Scientist: The surface this nanobody covers is the first strand and a neighbouring helix of an anti-sigma factor antagonist from Burkholderiales.

The target is: MNIEVFHNDNFSKVVLNGRFDFTAHRAFKQAYETALTEGSTSQVKIDMSAVDYLDSSALGMLLILRDRAKETSKSVSLINCGGSVREVLRVANFDKLFTLE

The starting binder is: QVQLVESGGGLAKPGGSLRLSCVATGTSGPIYRWGWYRQAPGKDRELVAEITIGGPINYADSVKGRFTISRDDAKNAVYLQMSDLKSEDTAVYYCNIELKIRIGDNTVKFYYWGQGTRVTVSS

Backbone model:
Amino acid sequence: MNIEVFHNDNFSKVVLNGRFDFTAHRAFKQAYETALTEGSTSQVKIDMSAVDYLDSSALGMLLILRDRAKETSKSVSLINCGGSVREVLRVANFDKLFTLE
Amino acid sequence: QVQLVESGGGLAKPGGSLRLSCVATGTSGPIYRWGWYRQAPGKDRELVAEITIGGPINYADSVKGRFTISRDDAKNAVYLQMSDLKSEDTAVYYCNIELKIRIGDNTVKFYYWGQGTRVTVSS
């Protein structure tokens, strides 16, 4: 998976490209820890538009991110979730845990 | 906390020269790619020049032969030598970096922007 991290004055954006499974754990953690330590932003947006596969380990990693964001008083939203990715998130009740945009 | 500080902007006459500098702090490792971008009033931000570690240098067509990008990894800096300045070169110039980390088969890229330095070319 390729991950790109951007910052602006309002939010950090983590763009995911490829397979979001357990093999991406270390890379995803590096990305979100960097976003969470950015002092100028209070929001983290996870862009899932280019995610072509998402499994239960990816769901667990998103829950870890949510807990870590709470520790730093930051909010997390999942953006551009469509197709099968959006259905997996809805079945897992992630619309109750995250803002889905 | 990564910070980019541009300097060297100012007022120049047509045909004149300026040298822009950008220094990065708070990075942990070599900068993969440096870029200079510019934005004129009412226009989109455009690439001017980029230099990649170990790789090619690219210039926008409008600045080829007039501008030279260089990097100094020891000072963690990038430079843009601007010669034969034209009124069309008037813009805010931004420094940009790409940091790149490989973790197994995964790649993480981080992008940061400077605050910009104004260049005005007028007679």

How do they meet?

Colleague: Every structure and outcome here is computed, not measured. Numbering runs sequentially along each chain, without an antibody scheme. The binder's CDR3 loop lies alongside the strand, where its T107, K109 and Y111 form backbone hydrogen bonds with target M1, I3 and V5. Binder I103, N106, V108 and F110 rest against the helix.

Scientist: Do V108W, K109R and Y111L improve recognition of the target?

Colleague: No, predicted recognition is far worse. Binder V108 sat among target I3, A27 and A31, and binder Y111 hydrogen-bonded to target E4. The variant has no reliable placement. Tryptophan may be too bulky and leucine cannot make that bond, but no replacement can be singled out.

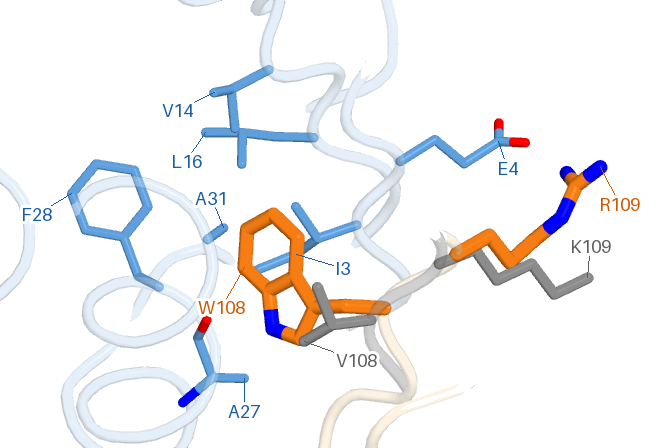
V108W and K109R overlaid near target I3, E4, A27 and A31, with old side chains gray, new ones orange and target residues blue. In every panel, a dashed line is a polar contact in that particular model; the text counts only contacts that most of the models share.

Scientist: Suppose I introduce D105N, K109P and Y112I. What happens to binding?

Colleague: Predicted binding drops sharply, leaving the pose uncertain. Binder D105 only grazed target M1, and binder Y112 lay against target H7. Binder K109 paired with the backbone of target I3 and V5, so proline, which lacks an amide hydrogen, is a plausible culprit.

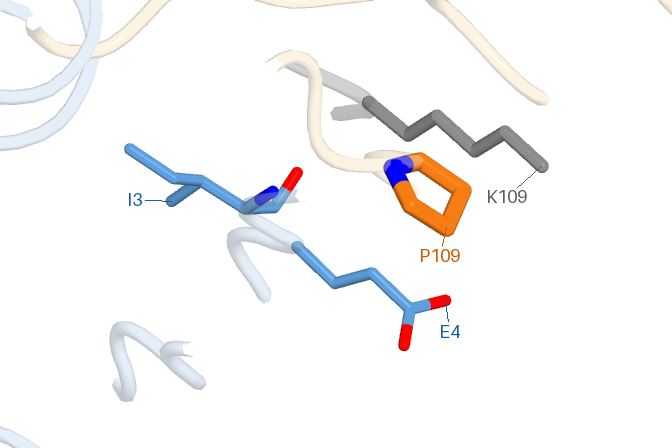
K109P overlaid beside target I3 and E4.

Scientist: What's the likely effect of V108I, Y111F and Y112R?

Colleague: Likely a large loss in binding. Binder I108 touches target Q30 in place of A31. Binder F111 keeps its packing but, without the hydroxyl, loses the hydrogen bond to target E4. A new salt bridge from binder R112 to target E38 apparently cannot compensate.

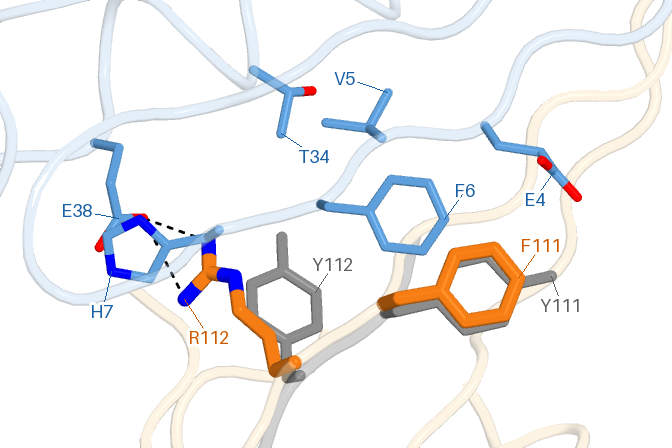
Y111F and Y112R with target E4, F6, H7 and E38.

Scientist: Do I103L, D105G and Y111S confer better recognition?

Colleague: No, it is predicted to worsen greatly, and no dependable pose emerges. Binder I103 lay against target R26, A27 and Q30, and the ring of binder Y111 against target E4 and F6. Leucine branches differently and serine is much smaller, so either patch could suffer.

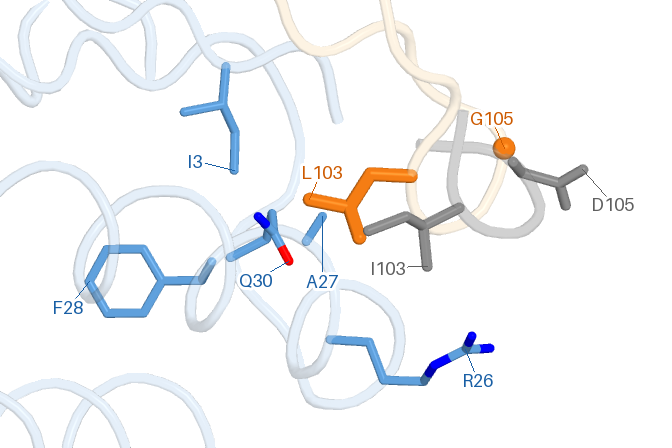
I103L and D105G overlaid near target R26, A27 and Q30.

Scientist: What happens if I introduce F110V and Y111S?

Colleague: Modelled binding falls steeply. Binder V110 still reaches target V5 and T34, but no longer Q30 or A31. Binder S111 keeps only the backbone bond to target V5. Losing both rings seems to outweigh the gains elsewhere, including a salt bridge from binder K109 to target E4.

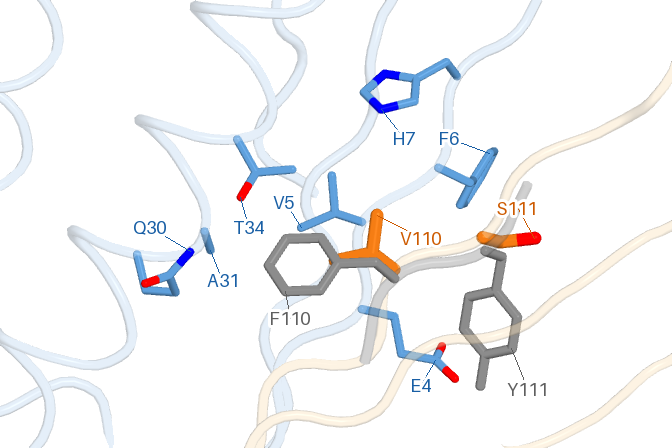
F110V and Y111S with target E4, V5, F6, Q30, A31 and T34.

Scientist: What should I expect from I103D, N106K and F110P?

Colleague: Likely much weaker binding, with no trustworthy pose. Binder N106 hydrogen-bonded to the backbone of target M1 and T23, while binder I103 and F110 covered the helix. Two new charges and a proline in place of a ring could disturb all of this.

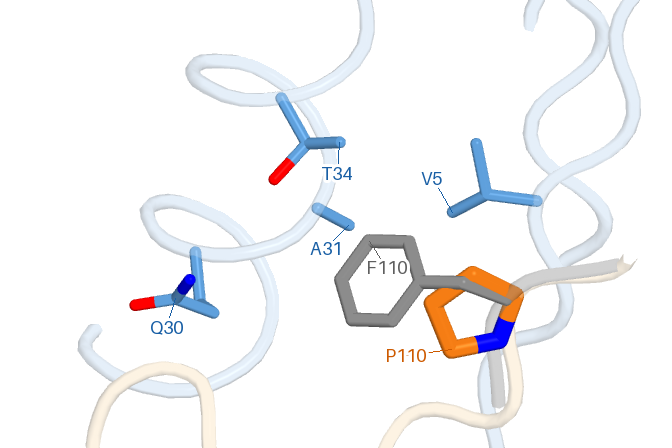
F110P overlaid near target V5, Q30, A31 and T34.

Scientist: Does I103E alone improve recognition?

Colleague: No, computed recognition is far worse, and this single replacement is enough to unsettle the pose. Target R26 might look like a partner for glutamate, but the result suggests that the patch it forms with A27 and Q30 prefers nonpolar packing.

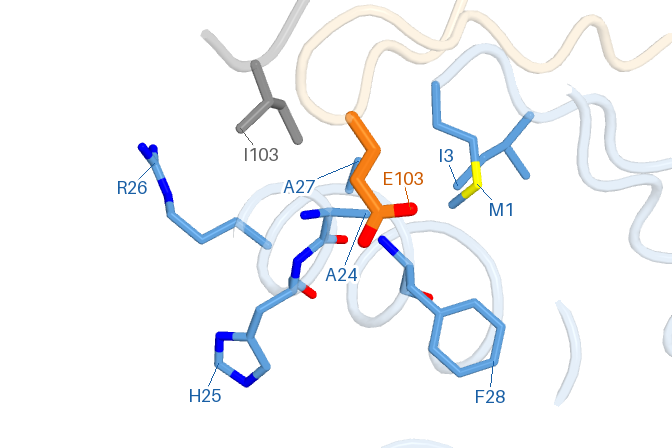
I103E overlaid near target A24, R26 and A27.

Scientist: Say I introduce D105F, F110I and Y112L. How does binding respond?

Colleague: It is predicted to decrease heavily, and the new contacts are uncertain. The ring of binder F110 bridged target V5 and the helix, and that of binder Y112 met target H7. Aliphatic side chains may fit less well, though D105F could also contribute.

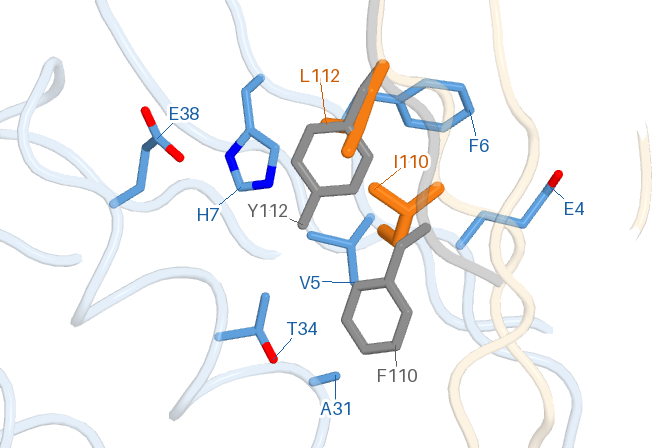
F110I and Y112L overlaid near target V5, H7, A31 and T34.

Scientist: What's the likely effect of S28R and Y111H?

Colleague: Likely a gain in binding, and this becomes the running best. Binder H111, a smaller polar ring, keeps tyrosine's hydrogen bond to target E4 and its packing against E4 and F6. Binder position 28, in CDR1, has no steady contact before or after. Binder T107 gains a hydrogen bond to target N2 and binder K109 meets target E4, while binder F110 leaves target A31. The strands may fit together better, but either replacement could be responsible.

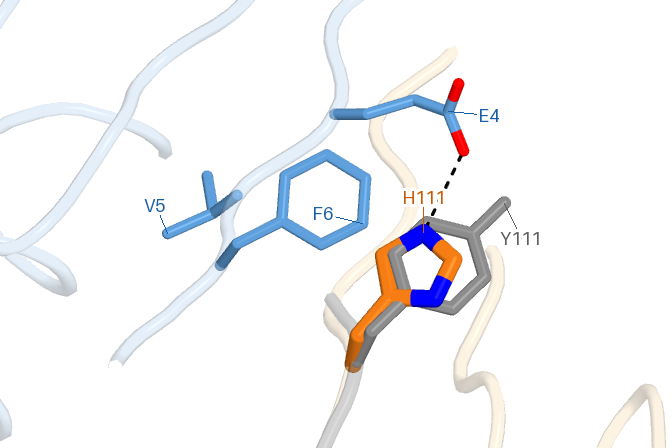
Y111H with target E4, V5 and F6.

Scientist: On that design, do V108G and F110I improve recognition?

Colleague: No, predicted recognition worsens severely, without a settled pose. Glycine removes the side chain tucked among target I3, A27 and A31 and loosens the backbone, while isoleucine replaces the ring against target V5 and T34. The hydrophobic centre probably suffers.

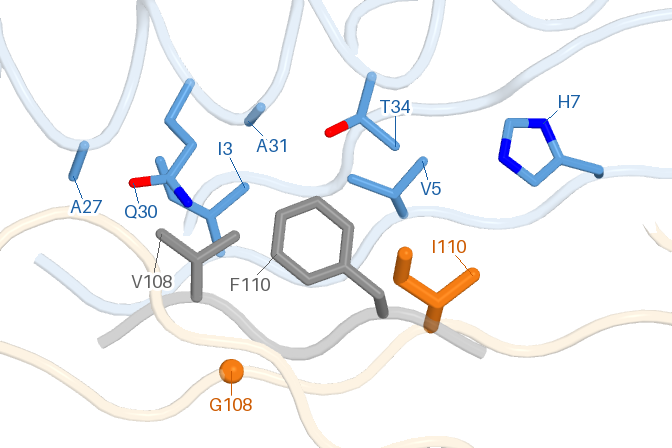
V108G and F110I with target I3, V5, A27, A31 and T34.

Scientist: What happens to binding if I introduce G29F?

Colleague: Predicted binding increases, so the running best takes this replacement. Glycine made no lasting contact, whereas the new CDR1 ring lies against target Q30, which binder I103 now touches as well. Covering more of the helix is the probable benefit.

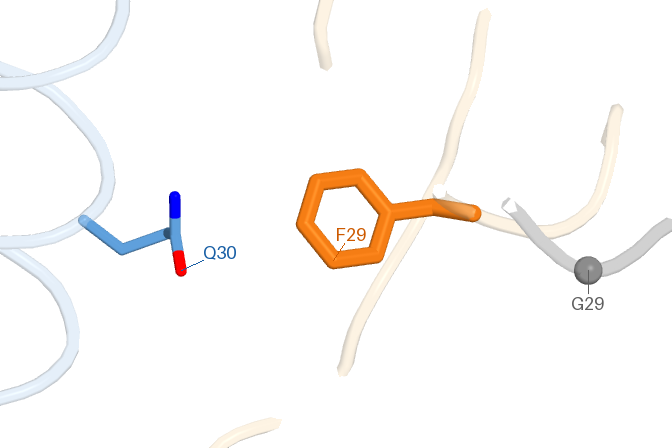
G29F beside target Q30, with the old binder overlaid on the new pose.

Scientist: What are T107V and K109R likely to do?

Colleague: Likely no real change in binding, and neither is kept. The backbone bonds to target M1, I3 and V5 persist, and arginine leans on target E4 as lysine did. Working mainly through the backbone may explain this tolerance. In this variant, binder E98 also comes close to the like charge of target E4.

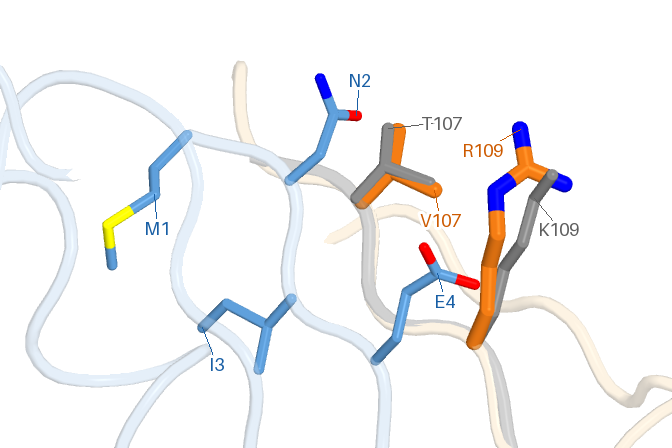
T107V and K109R with target M1, N2, I3 and E4.

Scientist: Do I103L, T107S and H111Q give better recognition?

Colleague: No, modelled recognition is much poorer, and the binder cannot be placed reliably. Glutamine can hydrogen-bond but lacks the ring that lay against target E4 and F6. Serine favors strands less than threonine, and leucine may fit the helix poorly. This trial cannot separate those explanations.

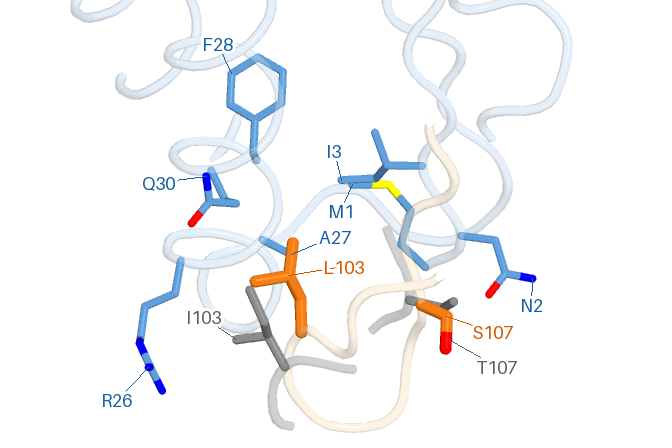
I103L and T107S overlaid near target M1, I3, R26, A27 and Q30.

Scientist: Suppose I introduce G54D, E98I and G104S. What happens?

Colleague: Computed binding increases, and all three join the running best. None of these positions had a steady contact, and now only binder S104 brushes target R26, so contacts do not explain the gain. Removing a negative charge near target E4 or stiffening the loop might help.

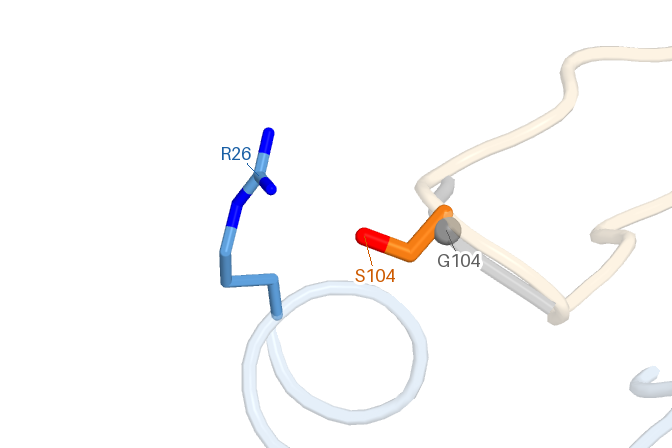
G104S beside target R26.

Scientist: What's the likely effect of I101L?

Colleague: Binding likely stays about the same, so the running best stands. Either isomer rests against target Q30, which suggests some latitude in shape, although binder I103 loses its own contact with that residue.

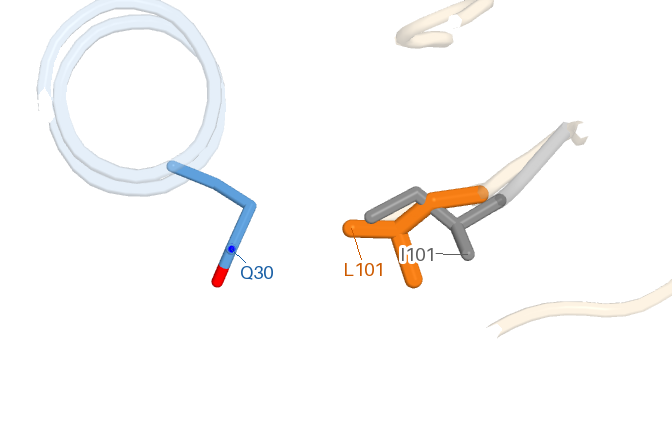
I101L beside target Q30.

Scientist: Does N106D improve recognition?

Colleague: No, predicted recognition is essentially unaffected, and asparagine stays. The similarly shaped aspartate keeps the hydrogen bond to the backbone of target M1 and the packing against M1 and A27. It loses the bond to target T23 and contact with A24, so those appear dispensable here.

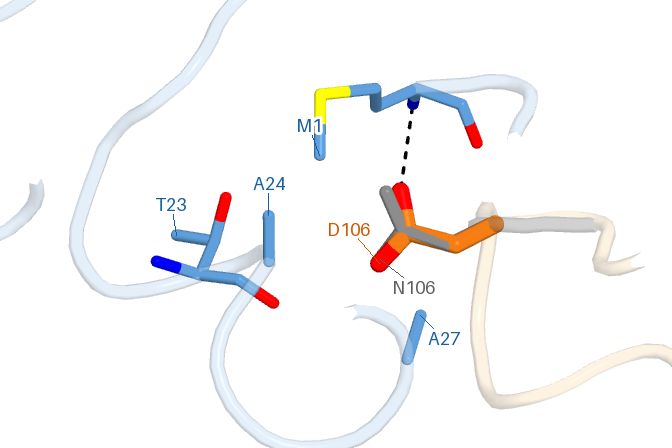
N106D with target M1, T23, A24 and A27.

Scientist: And if I introduce R28T, N106M and K109Q?

Colleague: Predicted binding decreases greatly, with no credible pose. Binder R28 only skimmed target Q30, and binder K109 lay against target E4. Methionine cannot reproduce asparagine's hydrogen bonds to target M1 and T23, which may matter, as may losing two positive charges.

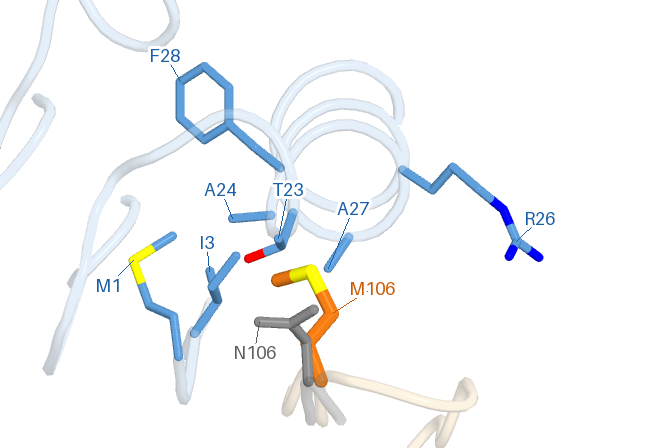
N106M overlaid near target M1, T23, A24 and A27.

Scientist: Which design is best overall?

Colleague: The one carrying S28R, G29F, G54D, E98I, G104S and Y111H, which is predicted to bind far better than the start. Its confidently modelled interface also has binder Q1 and Y112 against target E38, the tyrosine through a hydrogen bond as well as packing.

Its sequence is: QVQLVESGGGLAKPGGSLRLSCVATGTRFPIYRWGWYRQAPGKDRELVAEITIDGPINYADSVKGRFTISRDDAKNAVYLQMSDLKSEDTAVYYCNIILKIRISDNTVKFHYWGQGTRVTVSS

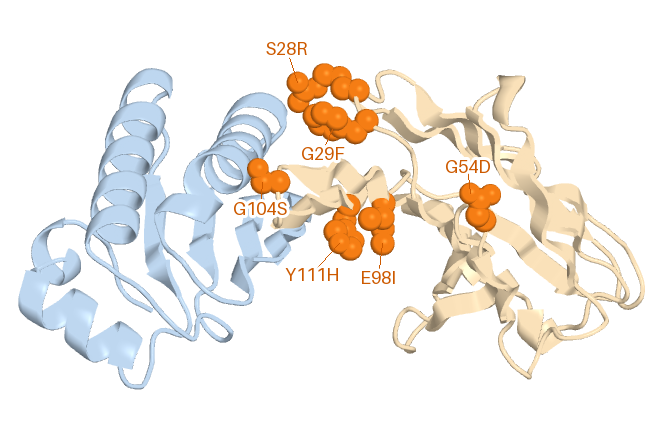
The whole complex, with the target pale blue, the binder pale orange and side chains that differ from the start as orange spheres.

Scientist: So what does this target want from a binder?

Colleague: The predictions favor a CDR3 strand whose backbone at 107, 109 and 111 pairs with the target's first strand, with hydrophobic binder I103, V108 and F110 against the helix. They favor a hydrogen-bonding ring at binder 111 for target E4 and F6, a short polar side chain at binder 106 for target M1, and phenylalanine at binder 29 for target Q30. Binder Y112 covers target H7 and E38, and conservative replacements at binder 101, 106, 107 and 109 appear tolerated.

They argue most directly against a negative charge at binder 103. Proline in the pairing strand, a very different size at binder 108 and loss of the rings at binder 110 to 112 also look unfavorable, though that evidence comes only from combined replacements.